An arginine on a loop of the target, a transcriptional regulator, sat between two aspartates and a phenylalanine from the light chain of the starting antibody Fv. Nearby, the heavy chain covered a largely hydrophobic patch on the target's strands and adjoining loops.

Target sequence: MTEKSYAEMTEQELREEIARLKEKARKAEQLGIVNEYAVYERKATMAAAYLIDPGTIVKGELYRIDGAPGEFFKVEYLKGRFAWGYRLGGERFEEALPISILLPMKAGK

Starting Fv: VH: QVQLVQSGAEVKKPGASVKVSCKASGYTSIDDLMHWVRQAPGQGLEWMGYIFPYLGTTKYNEKFKGKATMTSDTSASTAYMELSSLRSDDTAVYYCARSEGVSLYFPYWGQGTTVTVSS VL: DIVMTQSPSTLSASVGDRVTITCKASQSISKFLAWYQQKPGKAPKLLISDASKLQSGVPSRFSGSGSGTEFTLTISSLQPDDFATYFCQQDKKDPLTFGQGTKLEIK

Predicted complex (target, then binder):
């Protein structure tokens, strides 16, 4: 069965798809099926990136990473729904993160 | 231009502790890291770790965990490195050095602080 | 840990000579290598980043090359101010490590 790409979905279709993927991830986690959990979580993350306007991600800014507490990502440029950049203080390795997992630095820092 | 000014030379006895300061002045960015580098007499350079002054988070070279403690005071633009349980082989010059953003090389260095540990 | 090995340990040369210092990494560090100059009693001074990028205010007679595991620092025409100790440093990953140094002496 061929499904719509996330780029072709409406906001309502994306929200429904994310809910479906999250339910499958929850089931996989409950059953201890680690590889299926990871697949559904990754797909939900990718779908969520299509609900975010890429223009809200600021080139050169530092972000927290959802699911990686204490780690920070400096955005160099955007390509589609991915931000390319480096982890602060980490290995000098450029990586791409879905924009859906970039969290703002808290106010008052 | 960033300038780093360190506290003065220290002479200590074995078992004591010492706290070295490094004050930054000039233009700085929130994502710059402050590193500490050791140079024993007649020897090369050893990286000790860094502090991210904006949040106070640290990363230590395993070799210096338990020996060195890095802190910062962002209101004073000052980083600190404390050495505990000093031994004679802790005698060295200690530098603070600053990296920019995600790069981990050092365009800015403090003048160094000599710590001498002798009986 | 990535071990950085410099050669030679000591190099004697005359003003006007072309000199080359090598630095070898125990594993690939891509281009993430810096060169420093240090004079007695002074902090190191950054000369080159990313294997070949000359720093602002550093004379153009200094150049760097290499990638992967082998790197060179070249001084095309040695000047009196260039007699110092030189260090390479990898900034690929922690722990950050330096070469043992090369002392450049007047012949």
């Amino acid at each position: 069965m061929t499904e719509k790409s996330y780029a072709e979905m409406t906001e309502q279709e994306l929200r429904e798809e994310i809910a479906r993927l999250k339910e499958k991830a929850r089931k996989a986690e409950q059953l201890g099926i680690v590889n299926e959990y990871a697949v559904y979580e990754r797909k939900a993350t990718m779908a969520a990136a299509y609900l975010i306007d890429p223009g809200t991600i600021v080139k050169g800014e530092l972000y927290r990473i959802d699911g990686a507490p204490g780690e920070f990502f400096k955005v160099e440029y955007l390509k589609g729904r991915f931000a390319w950049g480096y982890r602060l203080g980490g290995e000098r390795f450029e990586e791409a993160l879905p924009i859906s997992i970039l969290l703002p630095m808290k106010a008052g820092k | 231009q960033v300038q780093l000014v360190q506290s003065g030379a220290e002479v200590k006895k074995p078992g004591a502790s010492v706290k070295v300061s490094c004050k930054a002045s000039g233009y700085t960015s929130i994502d710059d890291l402050m590193h500490w580098v050791r140079q024993a007499p007649g020897q090369g350079l050893e990286w000790m770790g860094y502090i991210f002054p904006y949040l106070g988070t640290t990363k230590y070279n395993e070799k210096f965990k338990g020996k060195a403690t890095m802190t910062s005071d962002t209101s004073a633009s000052t980083a600190y490195m404390e050495l505990s349980s000093l031994r004679s082989d802790d005698t060295a010059v200690y530098y603070c050095a600053r990296s920019e953003g995600v790069s981990l090389y050092f365009p800015y260095w403090g003048q160094g602080t000599t710590v001498t540990v002798s009986s | 840990d990535i071990v950085m090995t410099q050669s030679p340990s000591t190099l004697s040369a005359s003003v006007g000579d072309r000199v080359t210092i090598t630095c070898k990494a125990s594993q690939s560090i891509s281009k993430f290598l810096a060169w420093y100059q240090q004079k007695p009693g002074k902090a190191p001074k950054l000369l080159i980043s990313d294997a070949s990028k000359l720093q602002s205010g550093v004379p153009s007679r200094f150049s760097g090359s290499g990638s992967g595991t082998e790197f060179t620092l070249t001084i095309s025409s040695l000047q009196p101010d260039d007699f110092a100790t030189y260090f390479c440093q990898q900034d690929k990953k922690d722990p950050l490590t330096f070469g043992q140094g090369t002392k450049l002496e007047i012949k």

All structures here are predictions, and every change in binding was computed from them rather than measured. The prefixes H: and L: mark the antibody's heavy and light chains, and residues without a prefix belong to the target. Numbering is sequential along each chain.

The first mutant changed L:Phe32 to Thr, and predicted binding was weaker. In CDR-L1, the phenyl ring had rested against that loop arginine, Arg92. The mutant could not be placed reliably on the target, so its contacts are unknown, but a small threonine probably could not replace the flat surface a ring offers an arginine. The starting design remained the parent, the best design so far and the basis for the next mutant.

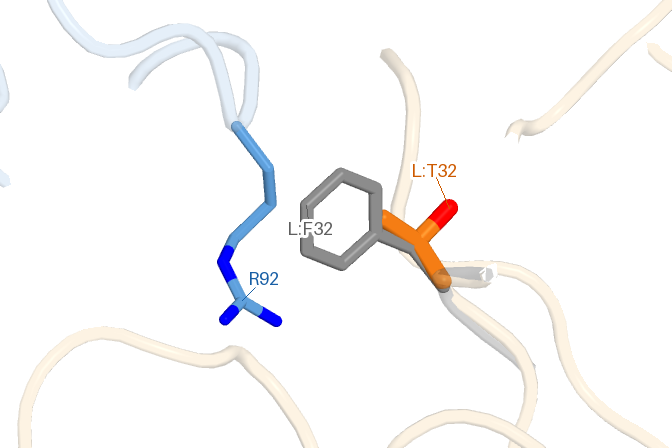
L:Phe32 to Thr beside Arg92, overlaid on the parent's pose, with the old side chain gray, the new one orange and the target blue. In every panel, a dashed line is a polar contact in that particular model; the text goes by what most predictions agree on, which may be fewer bonds.

Three substitutions came together next: L:Ser30 to Asn, L:Phe32 to Tyr and L:Asp94 to Pro. The calculation favored the set. Position L:30 had no consistent contact before or after, while the tyrosine kept a ring against Arg92. In CDR-L3, proline settled against Gly90, where aspartate had lacked a steady partner, and H:Ser103 gained a hydrogen bond to Arg92. A closer fit around this loop may explain the gain, though no single substitution can be credited. All three were carried forward.

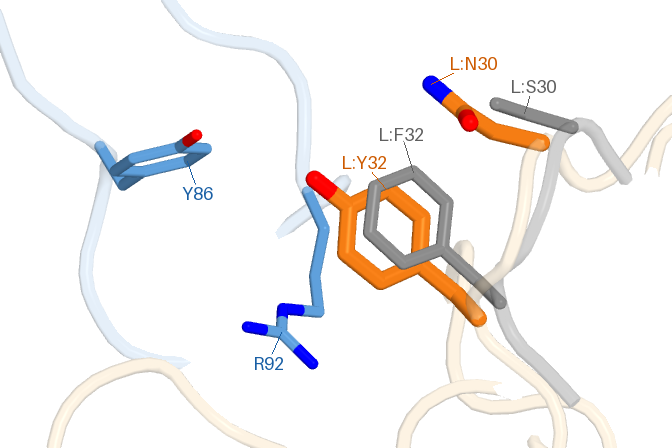
L:Phe32 to Tyr and L:Ser30 to Asn, with Tyr86 and Arg92.

Changing L:Lys93 to Arg left predicted binding about the same. Both long, positive side chains lay against Glu91, so the swap preserved the local chemistry. The parent kept its lysine.

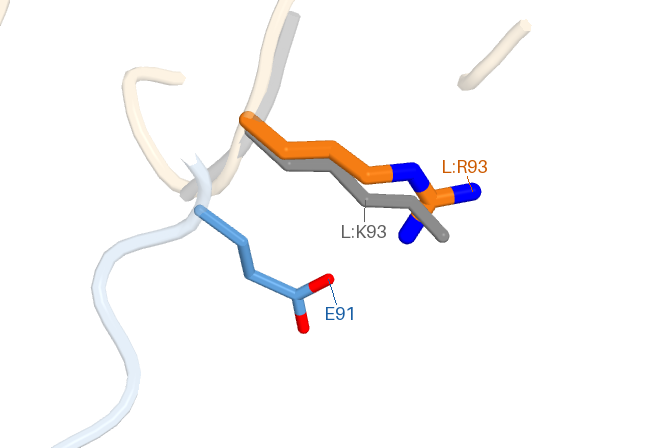
L:Lys93 to Arg next to Glu91.

A mutant combining H:Leu33 to His, L:Tyr32 to Lys and L:Pro94 to Lys was strongly disfavored and was dropped. The old residues had touched Leu88, Arg92 and Gly90 respectively, and the new complex had no dependable pose. Putting a polar ring by a leucine and a positive charge by an arginine could both be costly, but the three effects cannot be separated.

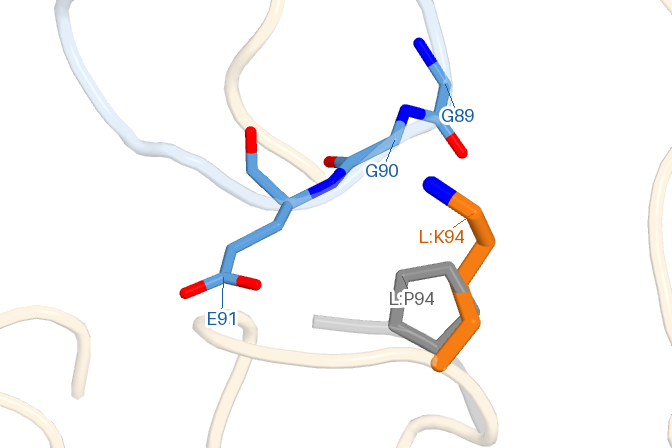
L:Pro94 to Lys, overlaid on the parent's pose near Gly89, Gly90 and Glu91.

L:Asp50 to Ser, in CDR-L2, made little difference to the calculation. Its salt bridge to Arg92 disappeared, as did that arginine's bonds to L:Asp91 and H:Ser103, while H:Val102 picked up a contact with Leu88. The contacts do not readily explain why those losses cost so little. The aspartate stayed.

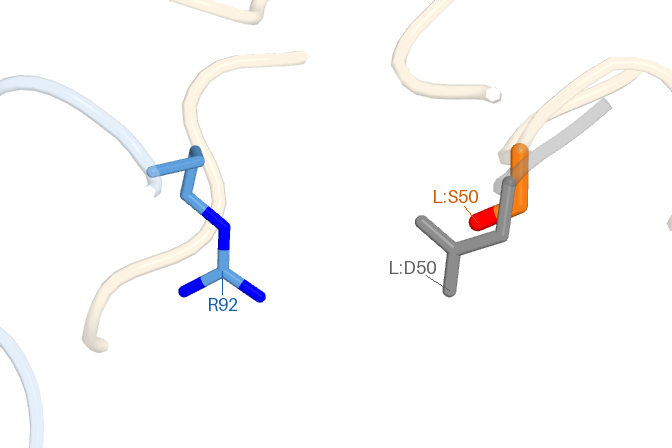
L:Asp50 to Ser beside Arg92.

In CDR-H1, H:Asp31 to Ser was expected neither to help nor to hurt. Aspartate had formed a salt bridge with Lys74 and touched Leu88, whereas serine only hydrogen-bonded to the lysine. A neutral polar partner apparently sufficed, and the parent was unchanged.

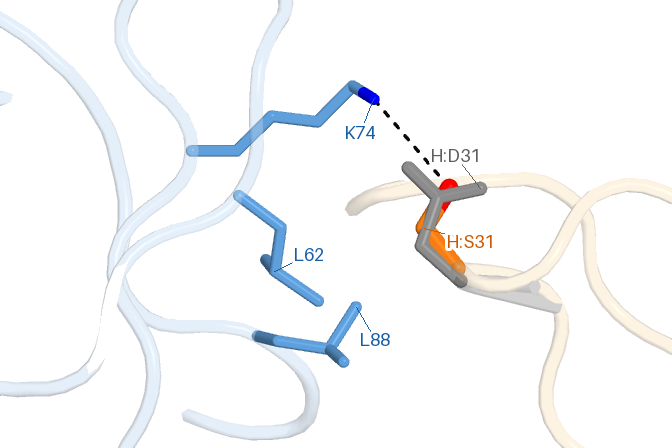
H:Asp31 to Ser, with Leu62, Lys74 and Leu88.

Predicted binding weakened on changing L:Pro94 to Tyr. Where proline had touched only Gly90, tyrosine spread across Gly89, Gly90 and Glu91 and added hydrogen bonds. Elsewhere, however, Arg92 lost its bonds to H:Ser103 and L:Asp50, and H:Leu104 came away from Gly89. The bulky ring may have made its own contacts at its neighbors' expense. Proline was retained.

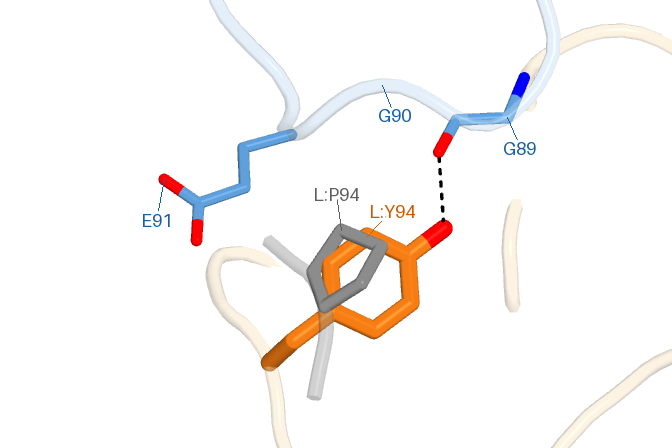
L:Pro94 to Tyr along Gly89, Gly90 and Glu91.

Pairing H:Phe52 to Asp with L:Lys92 to Trp made predicted binding far weaker. The CDR-H2 phenylalanine had nestled among Leu62, Phe72, Leu88 and Met105, an oily setting ill suited to a carboxylate. The lysine had formed a salt bridge with Glu91 and hydrogen bonds with the backbone of Arg92. No trustworthy pose emerged, and either substitution or both could be responsible. Neither was kept.

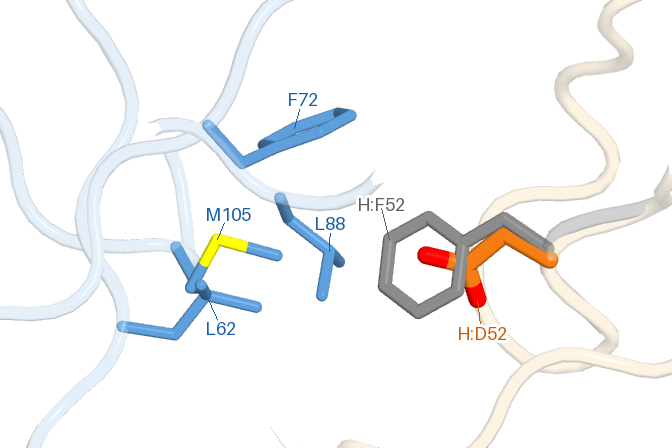
H:Phe52 to Asp, overlaid on the parent's pose among Leu62, Phe72, Leu88 and Met105.

H:Thr57 to Ser together with H:Ser103 to Thr came out about level with the parent, which stayed in place. Either residue at H:57 merely grazed Phe72. In CDR-H3, threonine leaned on Arg92 where serine had hydrogen-bonded to it. Both swaps amount to a single methyl group, which may be why so little changed.

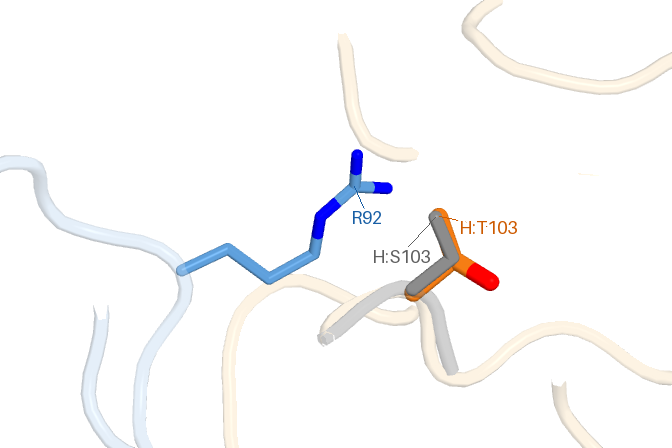
H:Ser103 to Thr beside Arg92.

The calculation was largely indifferent to H:Tyr54 to Met. Tyrosine had lain against Met105, and its replacement found no lasting partner, suggesting that this contact contributed little. The parent kept the tyrosine.

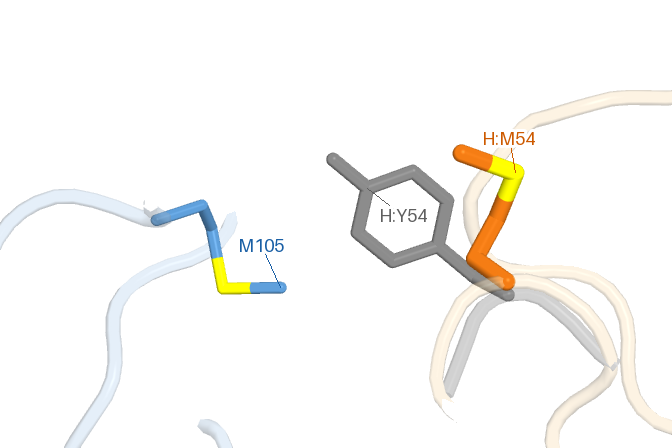
H:Tyr54 to Met near Met105.

With H:Leu55 to Phe and H:Ser103 to Lys, predicted binding was stronger. The phenylalanine kept leucine's contact with Phe72 and reached Arg64 in place of Met105. The lysine traded serine's hydrogen bond for packing against Arg92. Two positive residues make an unlikely pair, but the nearby light-chain aspartates may have offset the charge. Both substitutions entered the new parent, their separate shares unresolved.

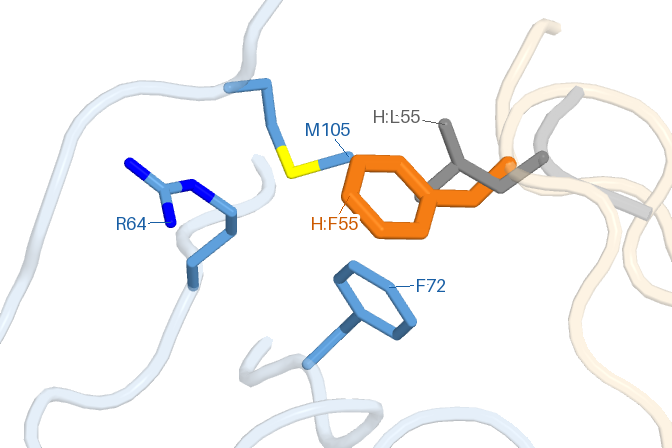
H:Leu55 to Phe, with Arg64, Phe72 and Met105.

The combination of H:Leu33 to His, H:Tyr54 to Trp and L:Asp50 to Glu was expected to hurt. Each new residue kept a former partner: histidine touched Leu88, tryptophan touched Met105 (with Lys106 replacing Ala107), and glutamate paired with Arg92. The backbone of H:Val102 even gained a hydrogen bond to Arg92. But H:Phe52 lost Leu62 and Met105, so looser hydrophobic packing, or a polar histidine against Leu88, may have been the cost. The mutant was set aside.

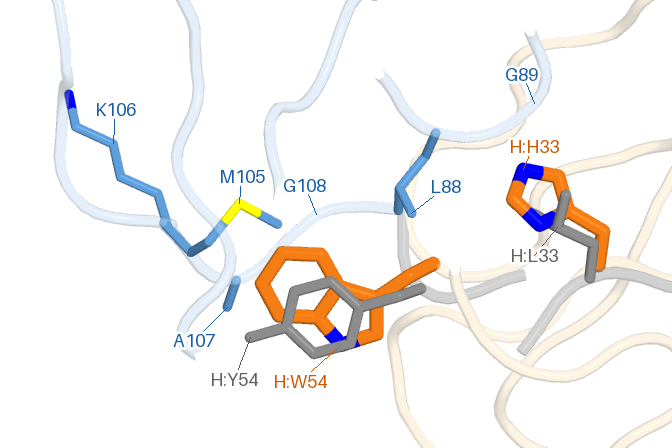
H:Tyr54 to Trp and H:Leu33 to His, with Leu88, Met105, Lys106 and Ala107.

H:Asp31 to Leu plus H:Thr57 to Asp was disfavored by the calculation. Leucine gave up the salt bridge to Lys74 and lay against Leu62 and Leu88. The new aspartate still touched Phe72 and paired with Arg64, and neighboring residues gained contacts with Leu62, Gly70 and Glu71. Meanwhile H:Leu33 lost Leu88, and H:Phe52 again lost Leu62 and Met105. Those losses, along with the broken salt bridge, plausibly outweighed the additions. The parent stood.

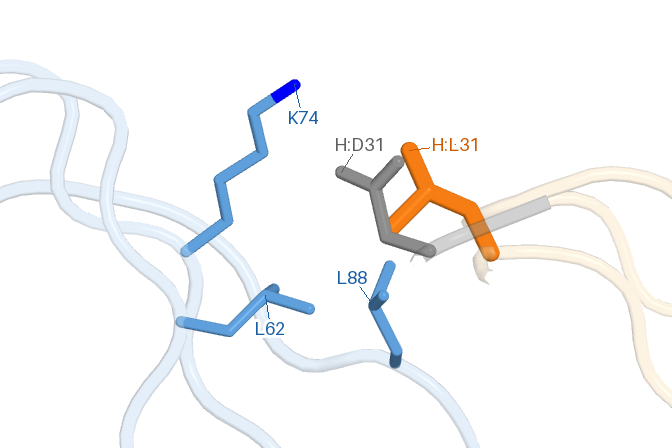
H:Asp31 to Leu, with Leu62, Lys74 and Leu88.

Changing H:Phe55 to Ala strengthened predicted binding, and this mutant became the parent. Alanine still touched Phe72 but no longer reached Arg64, so the contacts alone do not account for the gain. Perhaps a small side chain let CDR-H2 sit more comfortably. Evidently the ring was not needed, despite having arrived in a favored pair.

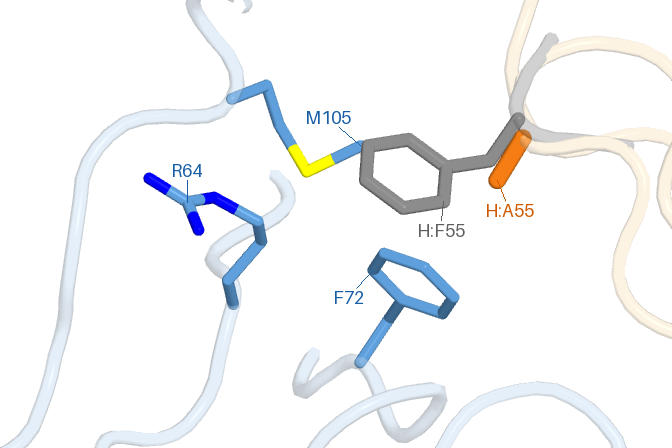
H:Phe55 to Ala, with Arg64, Phe72 and Met105.

H:Leu33 to Thr with H:Phe52 to Tyr gave weaker predicted binding and was not adopted. The shorter threonine lost its hold on Leu88, as did H:Asp31. Tyrosine kept Phe72 and Leu88 but lost Leu62 and Met105. Both substitutions brought a hydroxyl to a hydrophobic patch, and either may have disturbed the fit.

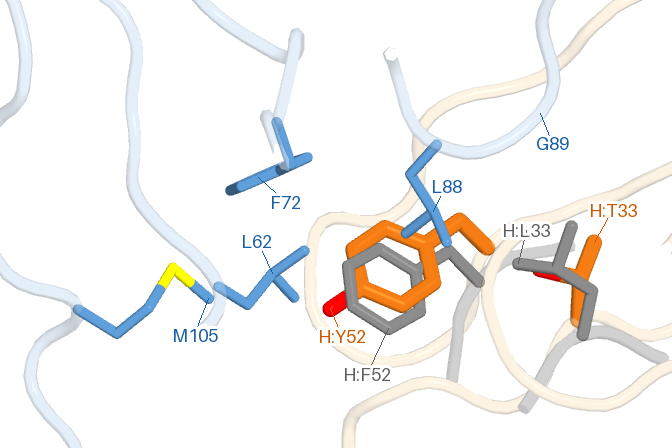
H:Phe52 to Tyr and H:Leu33 to Thr, with Leu62, Phe72, Leu88 and Met105.

The best design overall therefore differed from the start by H:Ala55, H:Lys103, L:Asn30, L:Tyr32 and L:Pro94. Its predicted binding was far stronger than the starting design's, and its interface was modelled with confidence.

Final Fv: VH: QVQLVQSGAEVKKPGASVKVSCKASGYTSIDDLMHWVRQAPGQGLEWMGYIFPYAGTTKYNEKFKGKATMTSDTSASTAYMELSSLRSDDTAVYYCARSEGVKLYFPYWGQGTTVTVSS VL: DIVMTQSPSTLSASVGDRVTITCKASQSINKYLAWYQQKPGKAPKLLISDASKLQSGVPSRFSGSGSGTEFTLTISSLQPDDFATYFCQQDKKPPLTFGQGTKLEIK

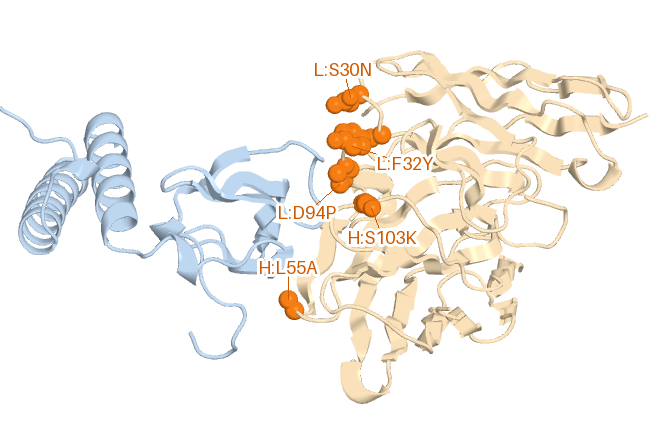
The final complex, with the target pale blue, the antibody pale orange and the side chains that differ from the start as orange spheres.

On the heavy chain, the predictions favor nonpolar side chains over the hydrophobic patch: phenylalanine at H:52 among Leu62, Phe72, Leu88 and Met105, and leucine at H:33 against Leu88. Every mutant that made either position more polar was disfavored, though each carried other substitutions too. Alanine is preferred to phenylalanine at H:55, and either aspartate or serine at H:31 suits Lys74.

Around the loop from Gly89 to Arg92, they favor an aromatic ring at L:32 and a compact proline at L:94. The best design also sets L:Lys92 against Glu91 and H:Lys103 against Arg92, though neither was tested alone. Positions H:54, L:50 and L:93 appear more forgiving. The things to avoid are polar groups in the hydrophobic patch, loss of the ring beside Arg92, and bulk at L:94 that adds contacts while displacing established ones.